# Substitutions in a helical minibinder against a DjlA domain protein

The starting design was a 64-residue minibinder with two helices lying across a mostly helical face of its target, a co-chaperone DjlA N-terminal domain-containing protein from Bacteroidota. All structures and outcomes here were computed, and none rests on a binding measurement.

Target sequence: MTDKERLYEHMGELIYAIAMADGKIQKEEQDAIDEILKNHKWASNIKWSFDYEKEHHHTVREVYHKVMSYCIAHGPSEEYVEFVDVMIRVADASNGIDEDEYALINEFSYKLSEHFQGDLDKLH

Starting binder sequence: MARLRRLIRRLRRLRDEKVAAGDNSAAAAREVLDLLAEVVAEAEAVMEEVEREERGERPGGRRQ

Structure prediction before any mutation:
């Protein structure tokens, strides 16, 4: 309902996308997700959206695009740095970051940055 | 805005360097993250400045 609740639902979606990048969620990734949730103020929102995406079998690209569209529409925010940090923590849990996971992390970081520059260029 | 553009060029160059080296380690990803944090902070600062100008709060020039 609140902007923060929706924001952290999108974090859960992003965690789903990174964990499912190779088609399944590794046990080590699940452990990292559990650790992220353990003391998180918004853990229930994150877990609910992660479980929702997992149950409904949405594609990684659909979920990723939904999160990207939200971030683009809402402009720059320091929480997007947390999104990338979480992606790295989950991706690194299973004996290193594979190529697909690394591509998602970089694509998110790079495209978000370019979009903010473009939006701000238009305003000046 | 020049600083924001420079930071984003550095981010692109960092990505290209890691790809060319075949470096998809967590350390490489965290270098990207550190630079993204600078980009976001700069973008937020520019956005705040623009919003102040739209509200007529721009200190560098009195609204006439």
């Amino acid at each position: 309902m609140t902007d923060k609740e929706r924001l952290y639902e999108h974090m859960g979606e992003l965690i789903y996308a990174i964990a499912m990048a190779d088609g399944k969620i590794q046990k080590e990734e699940q452990d990292a997700i559990d650790e992220i949730l353990k003391n998180h103020k918004w853990a229930s929102n994150i877990k609910w959206s992660f479980d929702y995406e997992k149950e409904h079998h949405h594609t990684v690209r659909e979920v990723y695009h939904k999160v990207m569209s939200y971030c683009i529409a809402h402009g720059p925010s320091e929480e997007y740095v947390e999104f990338v940090d979480v992606m790295i923590r989950v991706a690194d849990a299973s004996n290193g970051i594979d190529e697909d996971e690394y591509a998602l992390i970089n694509e998110f970081s790079y495209k978000l940055s370019e979009h903010f520059q473009g939006d701000l260029d238009k305003l000046h | 805005m020049a600083r924001l553009r420079r930071l984003i060029r550095r981010l692109r160059r960092l990505r290209d360097e890691k790809v060319a080296a075949g470096d998809n380690s967590a350390a490489a990803a965290r270098e990207v993250l550190d630079l993204l944090a600078e980009v976001v902070a700069e973008a937020e600062a520019v956005m705040e400045e623009v919003e102040r100008e739209e509200r007529g709060e721009r200190p560098g020039g009195r609204r006439q």

Binder helix 2 laid A29, L33, L36 and V40 along target I88, V84 and V81, then continued toward F116, L120 and L123. Helix 1 ran beside the target from D121 to N106, and the connecting loop met target I97 and Y102.

Every substitution below was in the binder, and every residue numbered 76 or higher belongs to the target. Each trial was built on and compared with the reference, meaning the best design up to that point, initially the starting design.

## Trial 1: R5Y/N24R

This pair was expected to make little difference. Y5 traded arginine's salt bridge with target D121 for a hydrogen bond and stayed against Q117. R24 reached target E99 but lacked asparagine's hydrogen bond to the I97 backbone. Binder R12 also lost its salt bridge to target E114. Neither substitution was kept.

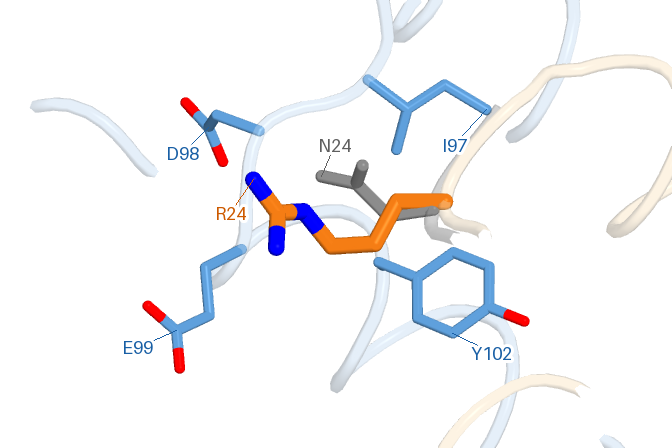
N24R beside target I97, D98, E99 and Y102, with the old side chain gray, the new one orange and target residues blue. Each close-up shows one of several predicted models, with close polar atoms joined by dashes; the text counts only contacts that most of the models share.

## Trial 2: R30Y

Tyrosine at position 30 came out about even, so arginine stayed. Both rested on target I88, and a hydrogen bond to D85 replaced the salt bridge. Either side chain can offer a nonpolar surface and a donor for the carboxylate, which may explain the tolerance.

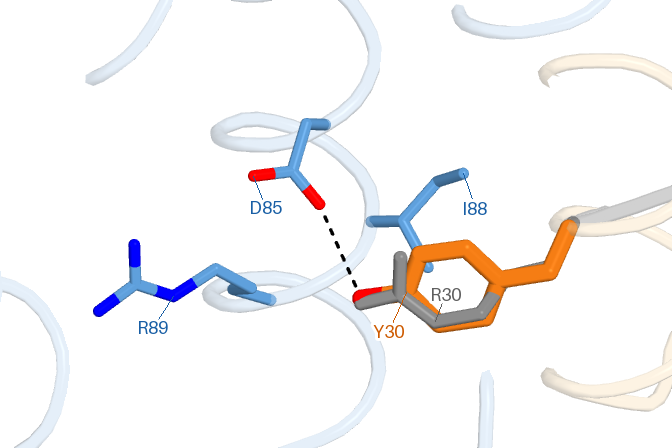
R30Y with target D85, I88 and R89.

## Trial 3: I8F/A37M

Together, I8F and A37M were expected to hurt badly. I8 had sat against target S113 and Q117, and A37 against V81, but the variant could not be placed reliably. Extra bulk may have held the helices off the target, though neither substitution was tested alone.

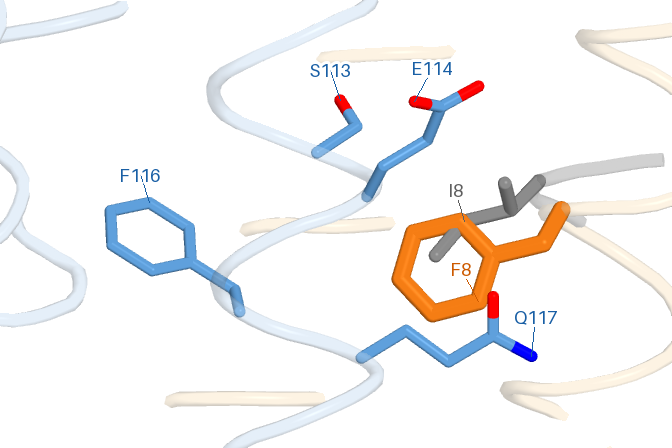
I8F near target S113, E114, F116 and Q117.

## Trial 4: A28G

No appreciable effect was predicted for A28G, and it was not kept. Alanine's methyl group had touched target Y102, whereas glycine made no lasting contact. That small contact therefore seemed dispensable.

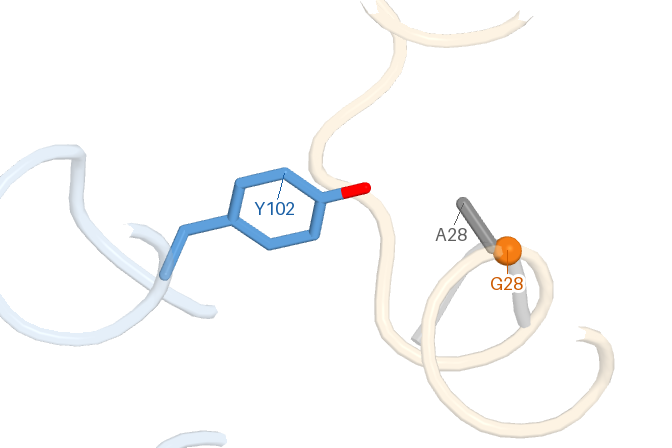
A28G next to target Y102.

## Trial 5: L36K

Lysine here was expected to hurt severely. L36 had nestled against target V84 and S109, and with K36 no dependable binding mode emerged. A likely reason is the cost of removing water from a charged amine to bury it in a largely nonpolar site.

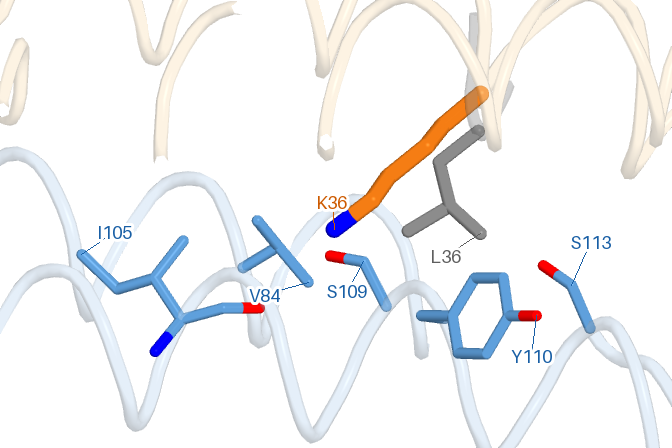
L36K laid onto the earlier design's pose, among target V84, I105, S109, Y110 and S113.

## Trial 6: V40R

V40R was expected to hurt. Valine had fitted against target S77 and V81. Arginine also reached P76, E78 and F116 and hydrogen-bonded to the P76 backbone, but binder E44 left P76, M1 left D121, and R12 lost its salt bridge to E114. The longer reach apparently did not repay the disturbance elsewhere.

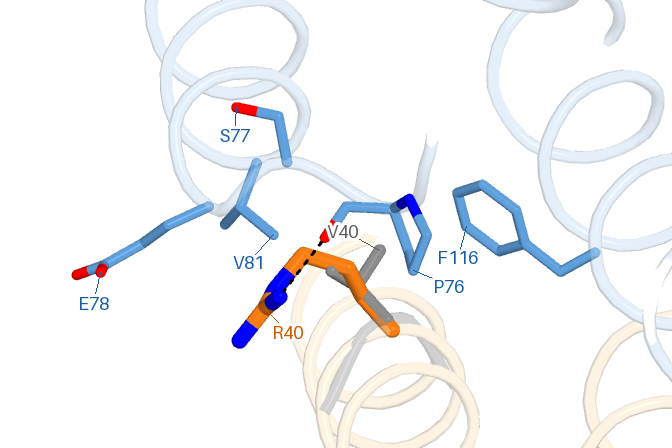
V40R among target P76, S77, E78, V81 and F116.

## Trial 7: V40N

Asparagine at the same position was also expected to hurt. It hydrogen-bonded to the target S77 backbone but gave up valine's packing on S77 and V81. Binder D23 lost its backbone hydrogen bond to Y102, and A43 came away from F116. A polar contact seemed a poor replacement for nonpolar fit here.

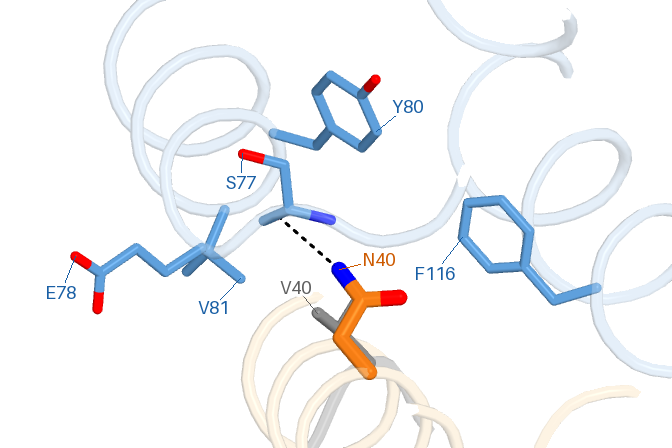
V40N with target S77, E78, Y80, V81 and F116.

## Trial 8: A29Y/L33F

These two aromatics were expected to hurt a great deal. A29 had lain against target I88 and Y102, and L33 among V81, V84, D85 and I88. The variant had no trustworthy placement. Crowding was plausible at either site, and this trial could not separate them.

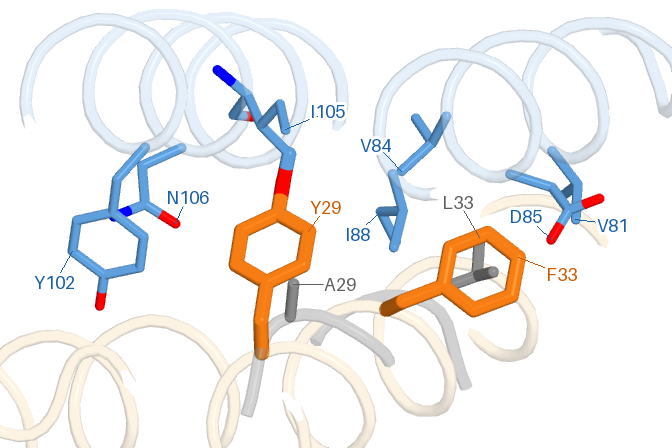
A29Y and L33F with target V81, V84, D85, I88 and Y102.

## Trial 9: V40E/V50L

A large loss was predicted for V40E/V50L. The valines had contacted target S77 and V81 (V40) and L123 (V50), and the new complex was too uncertain to interpret. Glutamate near target E78 seemed the likelier cause, given the other polar residues tried at position 40, but V50L could not be cleared.

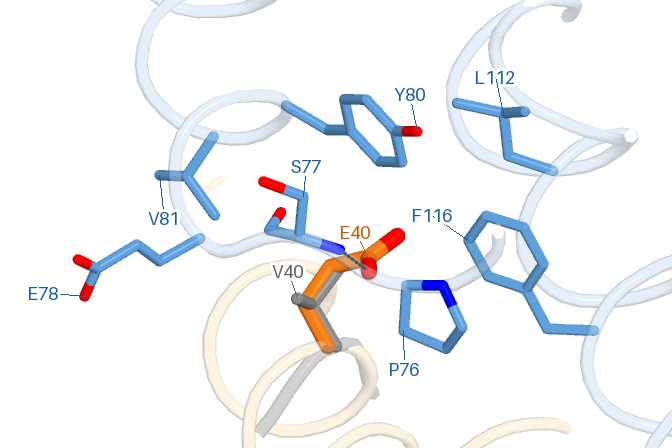
V40E near target P76, S77, E78, Y80 and V81.

## Trial 10: L33F

On its own, L33F was expected to hurt severely. Leucine's seat among target V81, V84, D85 and I88 gave way to an unresolved binding mode, perhaps because a rigid ring could not fit there. L33F was thus sufficient for a loss like that in trial 8, leaving the effect of A29Y unknown.

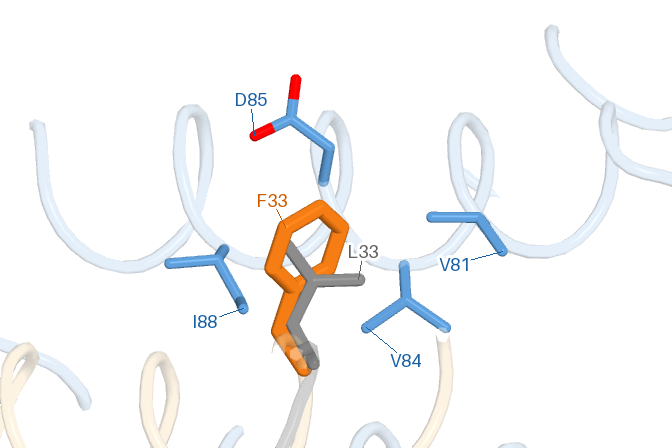
L33F among target V81, V84, D85 and I88.

## Trial 11: L11R/L33F

Pairing L11R with L33F was likewise expected to hurt greatly. L11 had only grazed target S109 and S113, and again the binder found no reliable position. Arginine did not rescue F33, but little else could be learned about it.

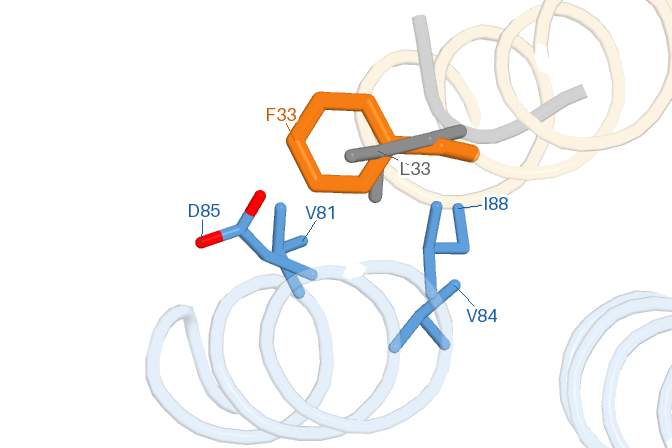
L33F in the double variant, with target V81, V84, D85 and I88.

## Trial 12: A28F/A43E

This combination was expected to hurt. F28 merely brushed target Y102, where alanine had packed. E43 kept the contacts with P76 and F116 but brought its negative charge close to target D119. Helix 1 contacts also changed, with binder R12 losing its hydrogen bond to Y110. Repulsion was a reasonable suspect, although A43E was not isolated.

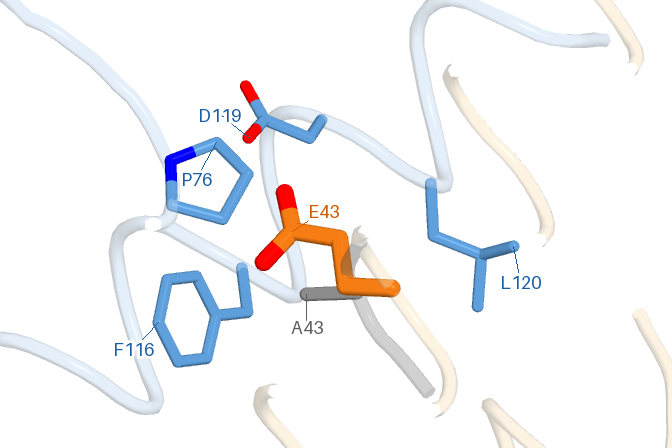
A43E beside target P76, F116, D119 and L120.

## Trial 13: L36F

Phenylalanine at position 36 was expected to help, and this variant became the reference. F36 retained leucine's contacts with target V84 and S109 and extended to Y80, V81 and L112. The ring probably filled spare nonpolar space, consistent with lysine's poor showing. The same exchange one helical turn away, at position 33, had gone the opposite way.

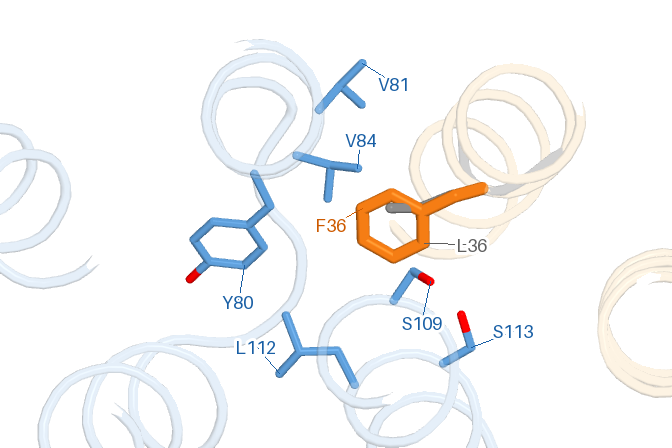
L36F among target Y80, V81, V84, S109 and L112.

## Trial 14: N24R/E44I

Added to L36F, this pair was expected to help, and both were carried into the new reference. R24 preserved the hydrogen bond to the target I97 backbone and the Y102 contact while reaching acidic D98 and E99, suitable neighbors for a positive side chain. I44 still covered target P76, S77 and E78, giving up a backbone hydrogen bond but removing a negative charge beside E78. Binder A29 lost contact with Y102, and V40 with S77.

Neither substitution could take sole credit, since the earlier neutral result for N24R involved a different partner and background.

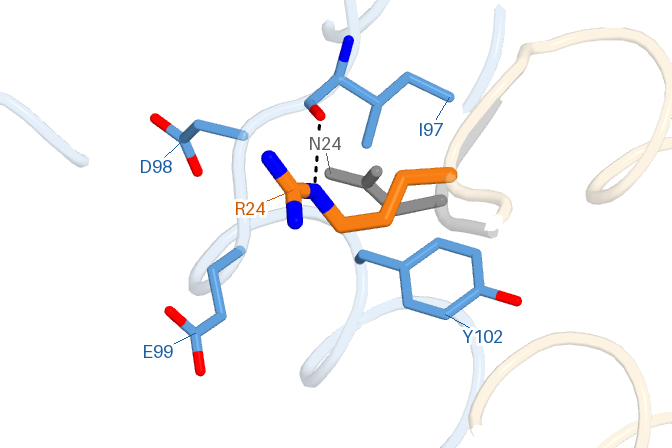
N24R alongside target I97, D98, E99 and Y102.

## Trial 15: V46P

Proline at position 46 was expected to hurt. It touched target L120 as valine had, while binder M1 lost D121 and H124, F36 regained L112 and M47 regained L120. These mixed changes did not explain the result. Proline lacks a backbone NH and may have strained helix 2.

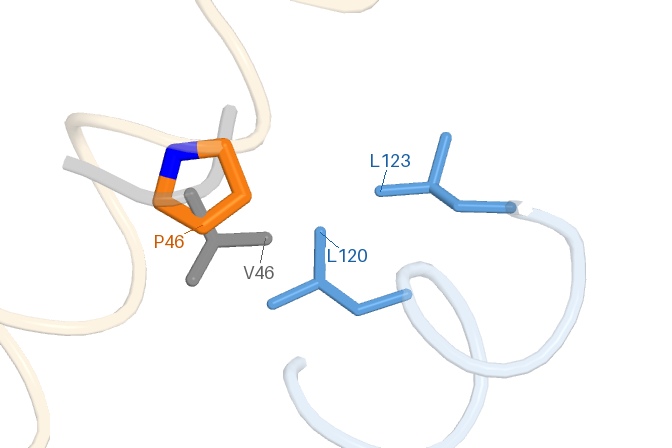
V46P with target L120 and L123.

## Trial 16: A37E

A37E was expected neither to help nor to hurt, and alanine stayed. Glutamate maintained the contact with target V81, although binder R24 slipped off D98. Position 37 presumably lay near enough to the edge for a charge to remain in water.

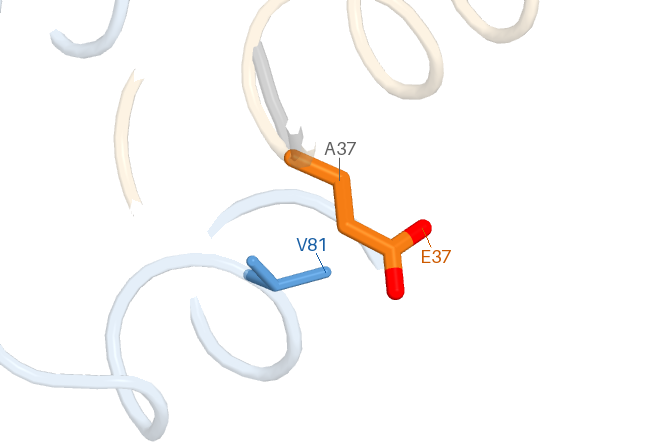
A37E next to target V81.

## Trial 17: R15L

Replacing R15 with leucine was expected to hurt. Arginine had stretched along target N106 and Y110, but leucine held no consistent contact and the binder shifted. Binder M1 left L120, D121 and H124 for a backbone hydrogen bond to E78, while R3 paired with E82 and L4 met V81. This suggested that R15 helped position helix 1.

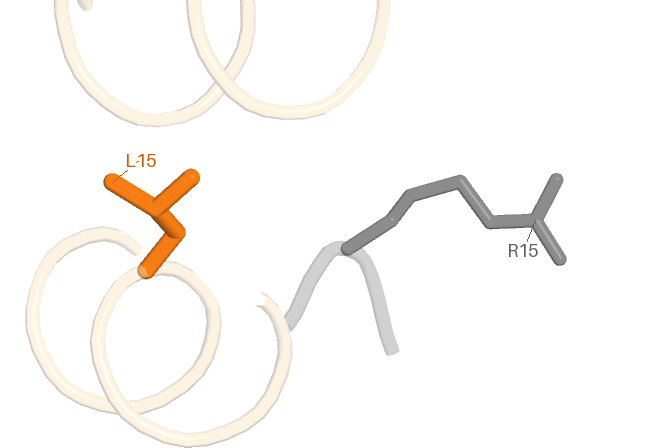
R15L with the old binder laid onto the new pose and no target residue near enough to draw.

## Trial 18: A43V/V46S

The prediction for A43V/V46S was essentially unchanged, and the reference stood. V43 still met target P76 and F116, and S46 still met L120. Among other adjustments, binder K18 gained Y102 and R5 lost Q117. Tolerance of serine in this pair fitted the idea that proline's problem lay in the backbone.

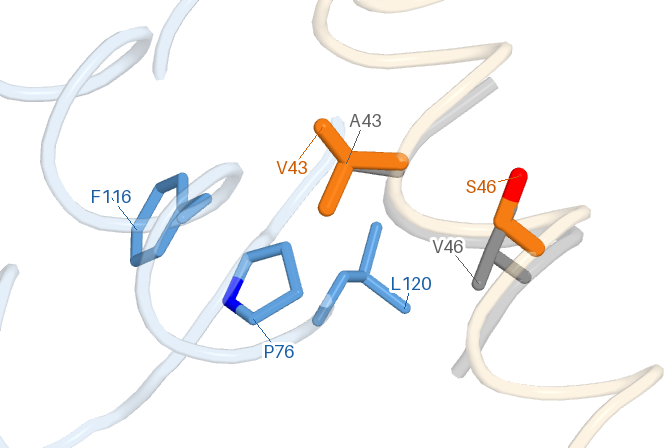
A43V and V46S with target P76, F116 and L120.

## Trial 19: V40A/I44L

V40A with I44L was expected to hurt substantially. Valine had packed against target V81, whereas alanine only skimmed V81 and S77. L44 touched P76, S77 and E78 just as isoleucine had. An underfilled site at position 40 was the simplest reading, though leucine's different shape could have contributed.

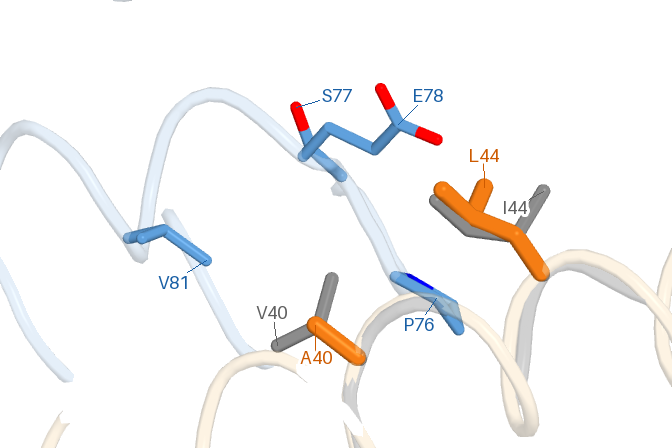
V40A and I44L with target P76, S77, E78 and V81.

## The best design: N24R/L36F/E44I

The trial 14 variant was the best overall. It was predicted to be far better than the start, and its interface was modelled with confidence.

Final binder sequence: MARLRRLIRRLRRLRDEKVAAGDRSAAAAREVLDLFAEVVAEAIAVMEEVEREERGERPGGRRQ

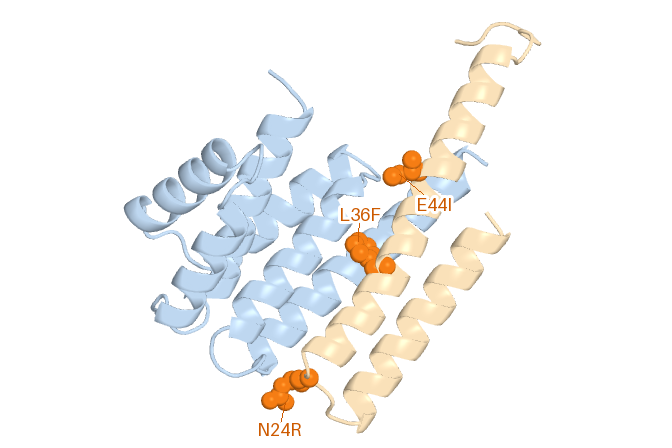
The whole final complex, with the target pale blue, the binder pale orange and the side chains from N24R, L36F and E44I as orange spheres.

## What this target wants from a binder

The predictions favored a closely fitted nonpolar stripe on binder helix 2. That meant leucine at 33 against target V81, V84 and I88, phenylalanine at 36 against Y80, V84 and S109, and valine at 40 against V81. Around this core they favored arginine at 15 along target N106 and Y110 and, as a pair, arginine at 24 by the acidic D98 and E99 loop with isoleucine at 44 over P76 to E78. Binder positions 28, 30 and 37 each accepted a quite different side chain.

The predictions argued against phenylalanine at 33, lysine at 36, polar or charged residues at 40, leucine at 15 and proline at 46. With less certainty, because the evidence came from paired substitutions, they also disfavored shrinking position 40, enlarging 8 and 37 together, and placing an acid at 43 beside target D119.